The starting design was a 63-residue minibinder that laid two helices against the UPF0102 protein Sden_0272 from Shewanella denitrificans.

Target sequence: MTTGQEAEQLARTYLEKQGLEYVAHNVRYPFGELDLVMRHQDFWVFVEVKFRTNTQFGGALQAIRPKQIQRIRKAANHYLQLNKINAPCRFDVLAIDGLQINWLQGCF

Starting binder sequence: LTPFEKRNADLLVRAYKRAARALRRGEPNGEERFRNVVSVIEERFRILERQGKGEEFLRLFKL

On the binder's first helix, Phe4 sat among target Asn77, Leu80, Cys89 and Phe91, while Asn8 and Leu11 met the stretch from Asn86 to Cys89. The second helix ran from target Gln41, Asp42 and Phe43 to Cys107 and Phe108. All structures and outcomes here were computed, and experiments might show different effects. Every replacement was made in the binder.

## Variant 1: positions 8 and 44

Asparagine 8 to leucine was paired with arginine 44 to glutamine. The original residues hydrogen-bonded to the target backbone at Cys89 and Phe108, respectively. Computed binding went down sharply, and the binder could not be placed reliably. Leucine has no polar side-chain group to bond with Cys89, a plausible cause, although the glutamine may have contributed.

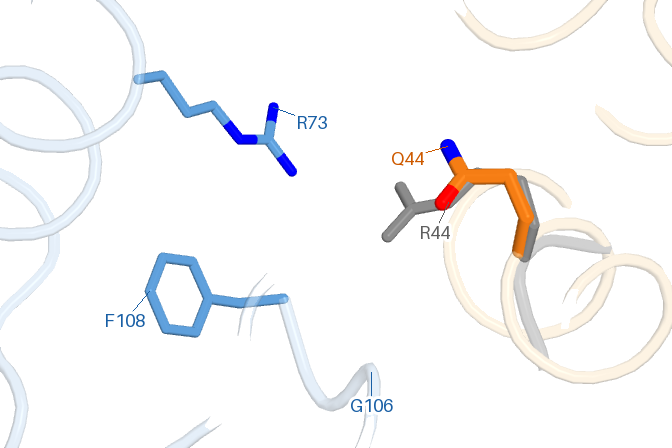
Arginine 44 to glutamine, overlaid on the earlier pose near target Arg73 and Phe108, with the old side chain gray, the new one orange and target residues blue. Throughout, dashed lines are the polar contacts of just the one model drawn; a bond that most other predictions lack is treated as absent in the text.

## Variant 2: positions 12, 36 and 47

The replacements were leucine 12 to methionine, asparagine 36 to histidine and isoleucine 47 to valine. Leu12 had touched target Phe43 and Pro88, Asn36 had bonded to Gln41, and Ile47 had covered Cys107 and Phe108. This variant was predicted to bind much better and became the running best. His36 hydrogen-bonded to target His40, Gln41 and Arg90 and leaned on Phe43, whereas Met12 kept only Phe43 and Val47 only Cys107. The histidine ring, which can both pack and hydrogen-bond, was the likeliest source of the gain, but was not tested alone.

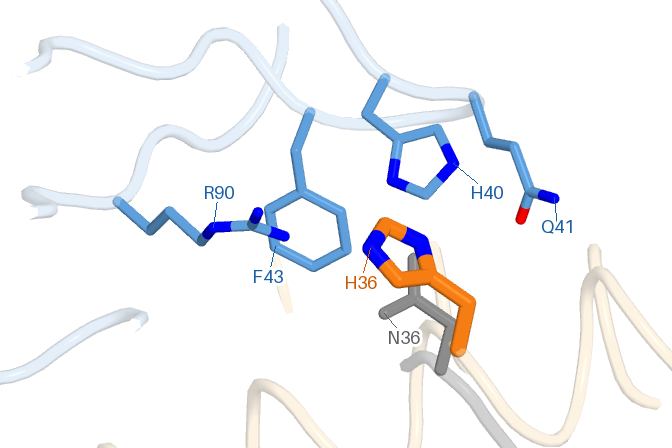
Asparagine 36 to histidine, with target His40, Gln41, Phe43 and Arg90.

## Variant 3: positions 4, 5, 15 and 32

This variant combined phenylalanine 4 to lysine, glutamate 5 to aspartate, alanine 15 to serine and glutamate 32 to tyrosine. Phe4 had occupied the target's Leu80 and Phe91 patch, Glu5 had paired with Arg73, Ala15 had touched Asp42, and Glu32 had grazed Gln41. By the model, it was far less likely to bind. No dependable arrangement emerged, perhaps because lysine brought a charge into a largely nonpolar site.

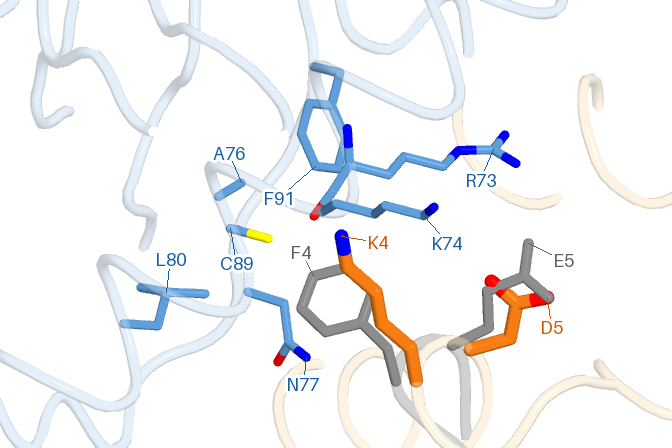
Phenylalanine 4 to lysine and glutamate 5 to aspartate, overlaid on the earlier pose near target Arg73, Leu80 and Phe91.

## Variant 4: positions 5 and 11

Glutamate 5 to lysine came with leucine 11 to tyrosine. Glu5 had formed a salt bridge with target Arg73, and Leu11 had rested on the loop of Asn86, Ala87 and Pro88. The pair was predicted to destabilize the complex severely, leaving its geometry uncertain. Lysine could have repelled Arg73, and tyrosine could have crowded the loop.

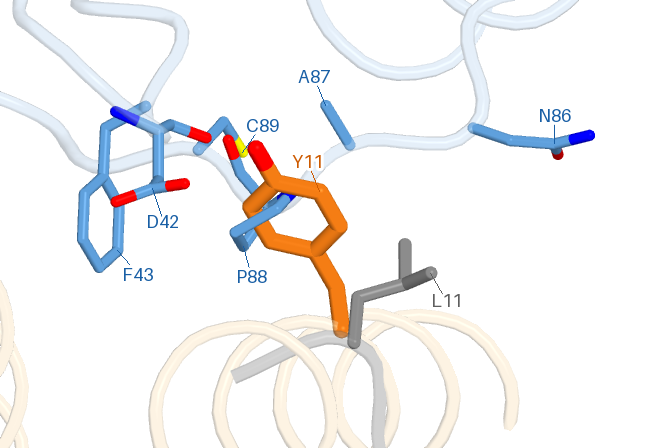
Leucine 11 to tyrosine, overlaid on the earlier pose near target Asn86, Ala87 and Pro88.

## Variant 5: positions 5, 8, 12 and 37

Glutamate 5 to proline, asparagine 8 to leucine, methionine 12 to arginine and valine 37 to isoleucine were made together. Glu5 and Asn8 had engaged target Arg73 and Cys89, while Met12 and Val37 had contacted Phe43. Computed binding fell steeply, with no trustworthy placement. Possible causes included helix strain from proline, loss of the Cys89 bond and a charge beside Phe43.

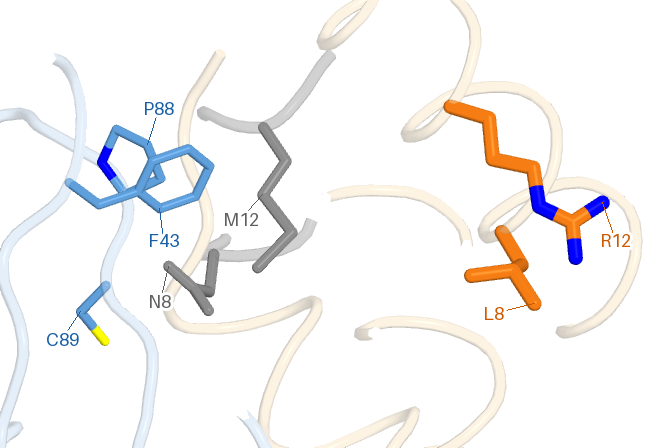
Methionine 12 to arginine and asparagine 8 to leucine, overlaid on the earlier pose near target Phe43, Pro88 and Cys89.

## Variant 6: positions 11, 40 and 43

The next set was leucine 11 to lysine, valine 40 to isoleucine and glutamate 43 to serine. Leu11 had lain against the target's Pro88 loop, Val40 against Phe43 and Arg90, and Glu43 against Gly106. The variant was predicted to bind far worse, and its position was unresolved. Lysine may have covered the loop poorly, or isoleucine may have needed more room than was available.

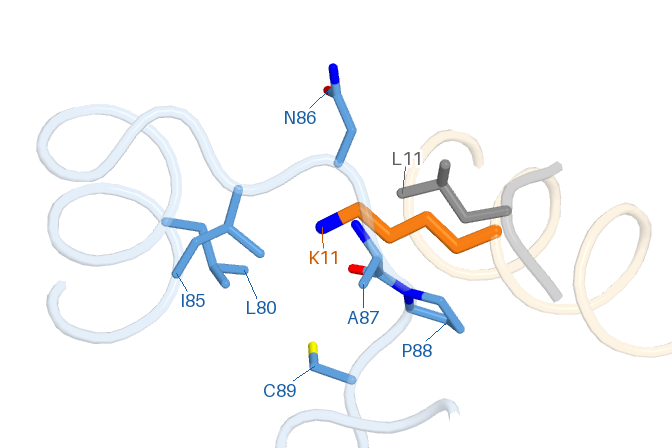
Leucine 11 to lysine, overlaid on the earlier pose near target Asn86, Ala87 and Pro88.

## Variant 7: positions 40 and 43

Valine 40 to alanine and glutamate 43 to asparagine again altered the residues facing target Phe43, Arg90 and Gly106. Computed binding went up, and both replacements entered the running best. Ala40 retained Phe43, while Asn43 stayed on Gly106 and hydrogen-bonded to the Gln105 backbone. Elsewhere, binder Arg18 gained a salt bridge to Asp42 and Val47 reached Phe108, although His36 lost its bond to His40. The smaller side chains may have let the helix settle, with asparagine supplying a hydrogen-bond donor that glutamate lacked.

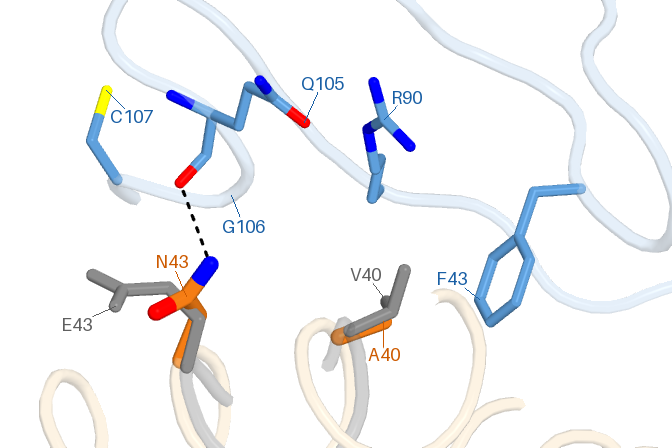
Glutamate 43 to asparagine and valine 40 to alanine, with target Phe43, Arg90, Gln105 and Gly106.

## Variant 8: positions 5, 11, 40 and 50

This variant carried glutamate 5 to tryptophan, leucine 11 to valine, alanine 40 to leucine and arginine 50 to histidine. Glu5 by now had no steady partner, Leu11 met the target's Pro88 loop, Ala40 met Phe43, and Arg50 brushed Cys107. The model rated it much less likely to bind and gave no reliable complex. As in variant 6, extra bulk at position 40 was one suspect.

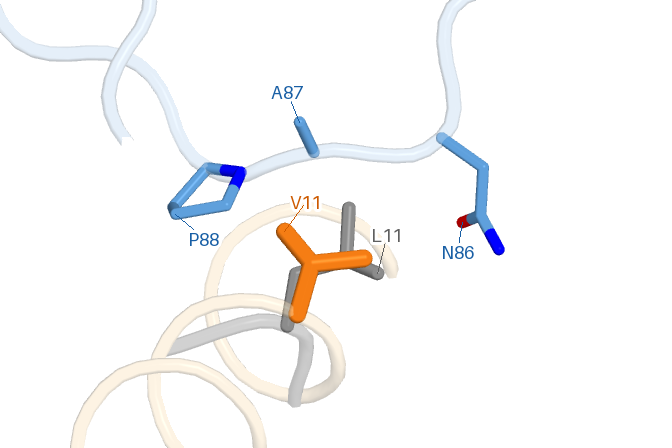
Leucine 11 to valine, with target Asn86, Ala87 and Pro88.

## Variant 9: positions 5, 8, 33 and 44

Glutamate 5 to asparagine and asparagine 8 to serine accompanied arginine 33 to serine and arginine 44 to isoleucine. Glu5 had been unengaged, but Asn8 and Arg44 had bonded to the target backbone and Arg33 had paired with Asp42. A large drop in computed binding followed, and the docking was uncertain. Several polar links were probably lost together, since serine is short and isoleucine nonpolar.

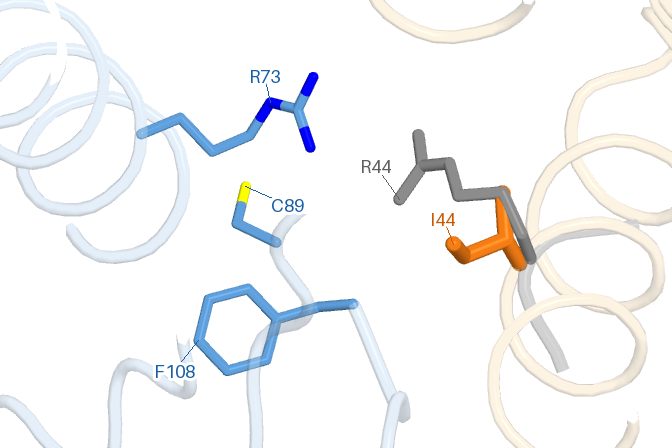
Arginine 44 to isoleucine, overlaid on the earlier pose near target Arg73, Cys89 and Phe108.

## Variant 10: positions 11, 33 and 44

The replacements were leucine 11 to valine, arginine 33 to tryptophan and arginine 44 to leucine, at residues that had contacted the target's Pro88 loop, Asp42 and Phe108, respectively. They were predicted to destabilize the complex greatly. Val11 kept the loop contacts, and Trp33 lay across target Gln41, Asp42 and Phe43 without a salt bridge. Leu44 found no lasting partner, and binder Val37 left Phe43. The added aromatic surface apparently did not make up for the lost interactions.

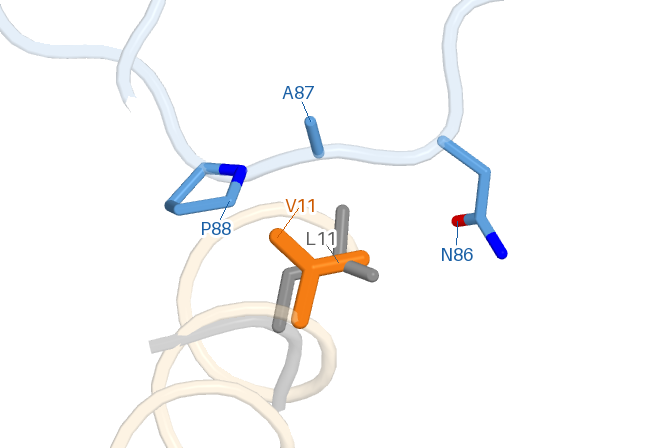
Leucine 11 to valine, with target Asn86, Ala87 and Pro88.

## Variant 11: positions 15, 33 and 43

Alanine 15 to methionine, arginine 33 to tryptophan and asparagine 43 to glutamine were combined. Ala15 and Arg33 had both met target Asp42, and Asn43 had bonded to the Gln105 backbone. Computed binding went down markedly, and no clear binding mode remained. Bulkier, uncharged residues may have suited Asp42 poorly, and the longer glutamine may have misplaced its amide.

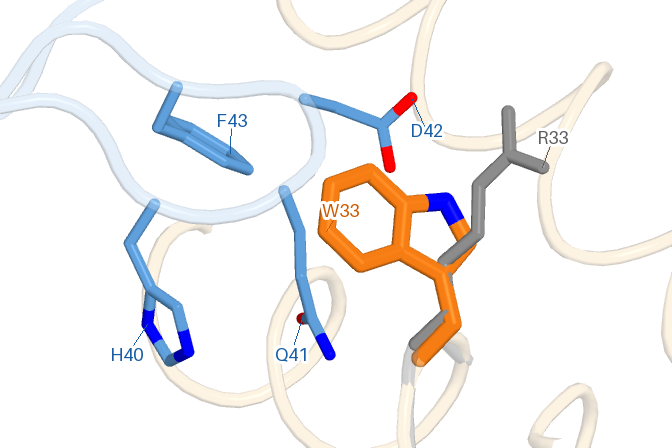
Arginine 33 to tryptophan, overlaid on the earlier pose near target Gln41, Asp42 and Phe43.

## Variant 12: positions 5, 11 and 18

Glutamate 5 to asparagine was joined by leucine 11 to histidine and arginine 18 to lysine. Glu5 had been free, Leu11 had covered the target's Pro88 loop, and Arg18 had paired with Asp42. This combination was predicted to bind much worse and could not be positioned with confidence. Lysine preserved the charge, so the more polar histidine on the loop seemed the likelier cause.

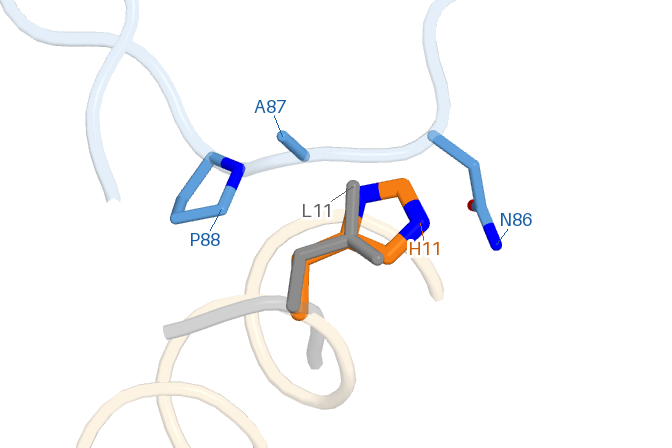
Leucine 11 to histidine, overlaid on the earlier pose near target Asn86, Ala87 and Pro88.

## Variant 13: positions 8 and 15

Asparagine 8 to tyrosine and alanine 15 to lysine enlarged residues that had met the target's Cys89 backbone and Asp42. Binding became far less likely, by the model, with no settled orientation. Although lysine could in principle pair with Asp42, either larger side chain might have held the first helix away from the target.

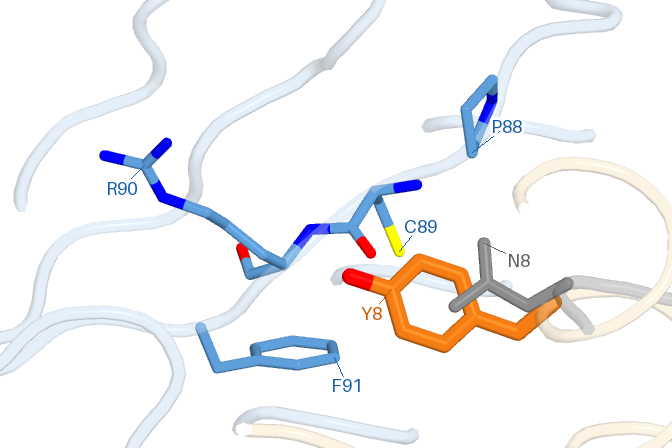
Asparagine 8 to tyrosine, overlaid on the earlier pose near target Pro88, Cys89, Arg90 and Phe91.

## Variant 14: positions 32 and 43

Glutamate 32 to histidine was made with asparagine 43 to tyrosine. Glu32 had only skimmed target His40 and Gln41, while Asn43 had touched Gly106 and bonded to the Gln105 backbone. Computed binding dropped substantially. His32 remained peripheral, and Tyr43 still bonded to Gln105, though no longer to its backbone. Binder Ala15, Arg18 and Arg33 all lost close packing or pairing with Asp42, suggesting that the binder had shifted.

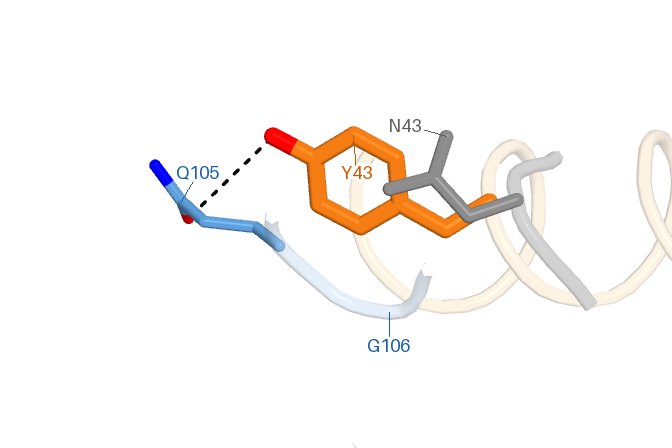
Asparagine 43 to tyrosine, with target Gln105 and Gly106.

## Variant 15: positions 32 and 47

Glutamate 32 to leucine and valine 47 to glycine changed a marginal contact with target His40 and Gln41 and a nonpolar one with Cys107 and Phe108. The variant was predicted to bind far worse. Leu32 only grazed Gln41, Gly47 made no steady contact, and binder Arg44 and Arg18 lost their links to Phe108 and Asp42. Glycine, lacking a side chain and favoring helices poorly, probably loosened this end of the interface.

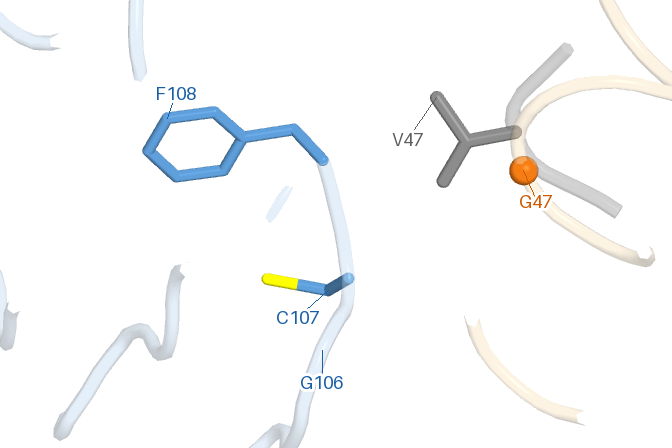
Valine 47 to glycine, with target Gly106, Cys107 and Phe108.

## Variant 16: positions 5 and 8

Glutamate 5 to proline was paired with asparagine 8 to tyrosine. Only Asn8 had held a steady contact, with the target's Cys89 backbone. Severe destabilization of the complex was predicted, and the structure was again uncertain. The result resembled the earlier losses of Asn8, although proline could also have disturbed the helix.

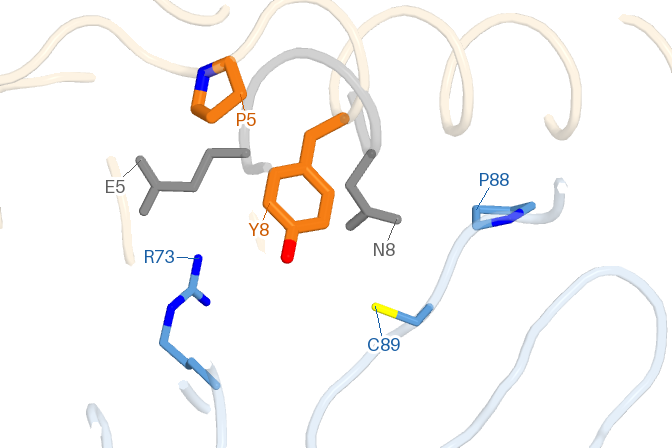
Asparagine 8 to tyrosine and glutamate 5 to proline, overlaid on the earlier pose near target Arg73, Pro88 and Cys89.

## Variant 17: positions 12 and 44

Methionine 12 to leucine came with arginine 44 to glutamate. Met12 had touched target Phe43, and Arg44 had bonded to the Phe108 backbone while lying near the like-charged Arg73. Computed binding was essentially unchanged, and the running best was retained. Leu12 reached both Phe43 and Pro88, and Glu44 formed a salt bridge with Arg73. These gains may have offset the lost backbone bond and reduced packing at Gln41 and Asp42.

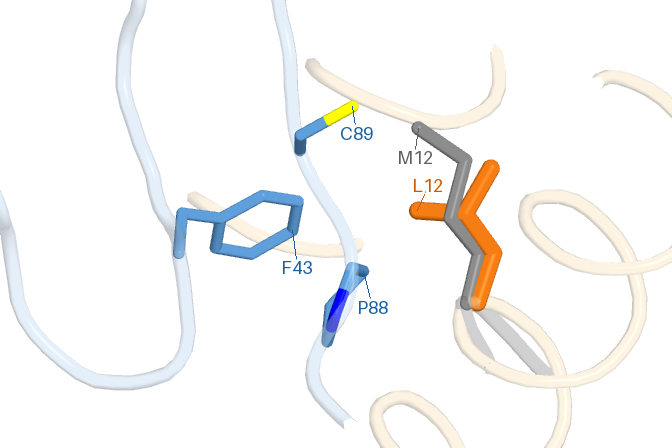
Methionine 12 to leucine, with target Phe43, Pro88 and Cys89.

## Variant 18: positions 16, 32, 37 and 51

This variant combined tyrosine 16 to alanine, glutamate 32 to serine, valine 37 to alanine and glutamine 51 to glutamate. Tyr16 and Gln51 had lacked steady partners, Glu32 had skimmed target His40 and Gln41, and Val37 had contacted Phe43. It was predicted to bind better and became the running best. Ser32 hydrogen-bonded to Gln41, Glu51 paired with Arg73, Ala37 kept Phe43, and Met12 reached Pro88, while Ala16 stayed out of contact. The new polar links plausibly helped, but no replacement was isolated.

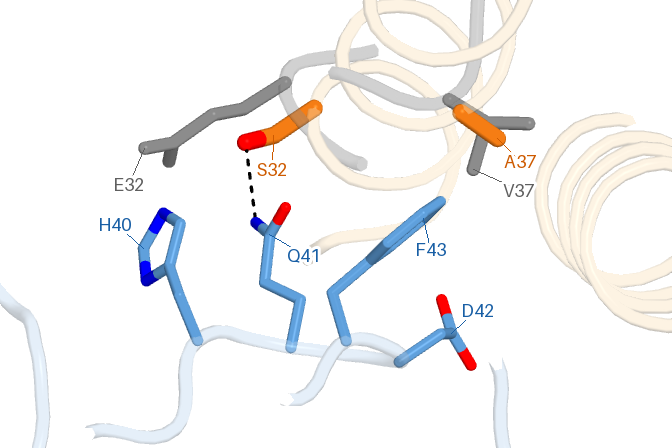
Valine 37 to alanine and glutamate 32 to serine, with target His40, Gln41, Asp42 and Phe43.

## Variant 19: positions 8 and 12

Asparagine 8 to phenylalanine was made with methionine 12 to leucine. Asn8 had bonded to the target's Cys89 backbone, and Met12 had touched Phe43 and Pro88. Computed binding went down sharply, without a credible docked structure. Because Leu12 had been tolerated in variant 17, the loss of the Asn8 amide was the more probable cause.

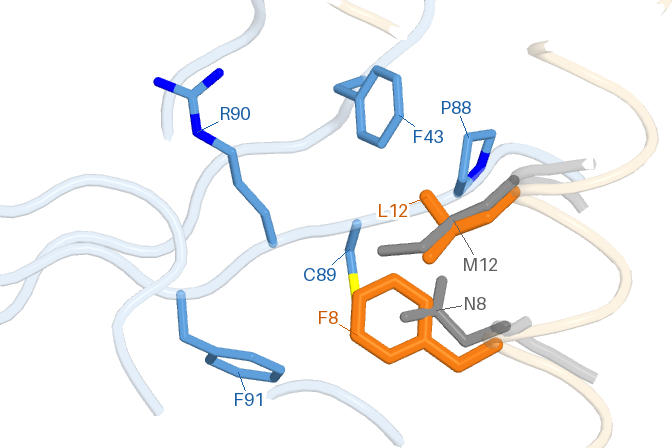
Asparagine 8 to phenylalanine and methionine 12 to leucine, overlaid on the earlier pose near target Phe43, Pro88 and Cys89.

## The final design

Variant 18 was the best overall and included the replacements from variants 2 and 7. It was predicted to bind far better than the starting design, with a confidently modelled interface.

Final binder sequence: LTPFEKRNADLMVRAAKRAARALRRGEPNGESRFRHAVSAIENRFRVLEREGKGEEFLRLFKL

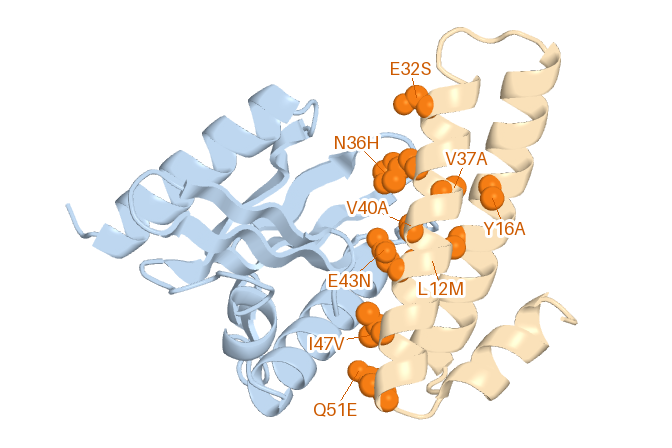
The final complex, with the target pale blue, the binder pale orange and side chains that differ from the start as orange spheres.

## What the target favored

On the first helix, the predictions favored Phe4 in the target's Leu80 and Phe91 patch, Asn8 bonding to the Cys89 backbone, and Leu11 on the Pro88 loop. Every variant that replaced one of these fared much worse, although each carried other changes too. Methionine or leucine at position 12 suited target Phe43, as did small alanines at 37 and 40.

Around this core, the predictions favored matched polar groups: binder Arg18 and Arg33 for target Asp42, Ser32 and His36 for Gln41, Asn43 for the Gln105 backbone, and Glu51 for Arg73. His36 also reached Arg90, and Val47 supplied nonpolar cover for Cys107 and Phe108. Position 44 worked with either arginine bonding to the Phe108 backbone or glutamate pairing with Arg73.

The computed results argued against charges at binder positions 4, 11 and 12, added bulk at 8, 15, 40 and 43, loss of the positive charge at 33, and proline or glycine in the contacting helices. These cautions all rested on variants with several replacements.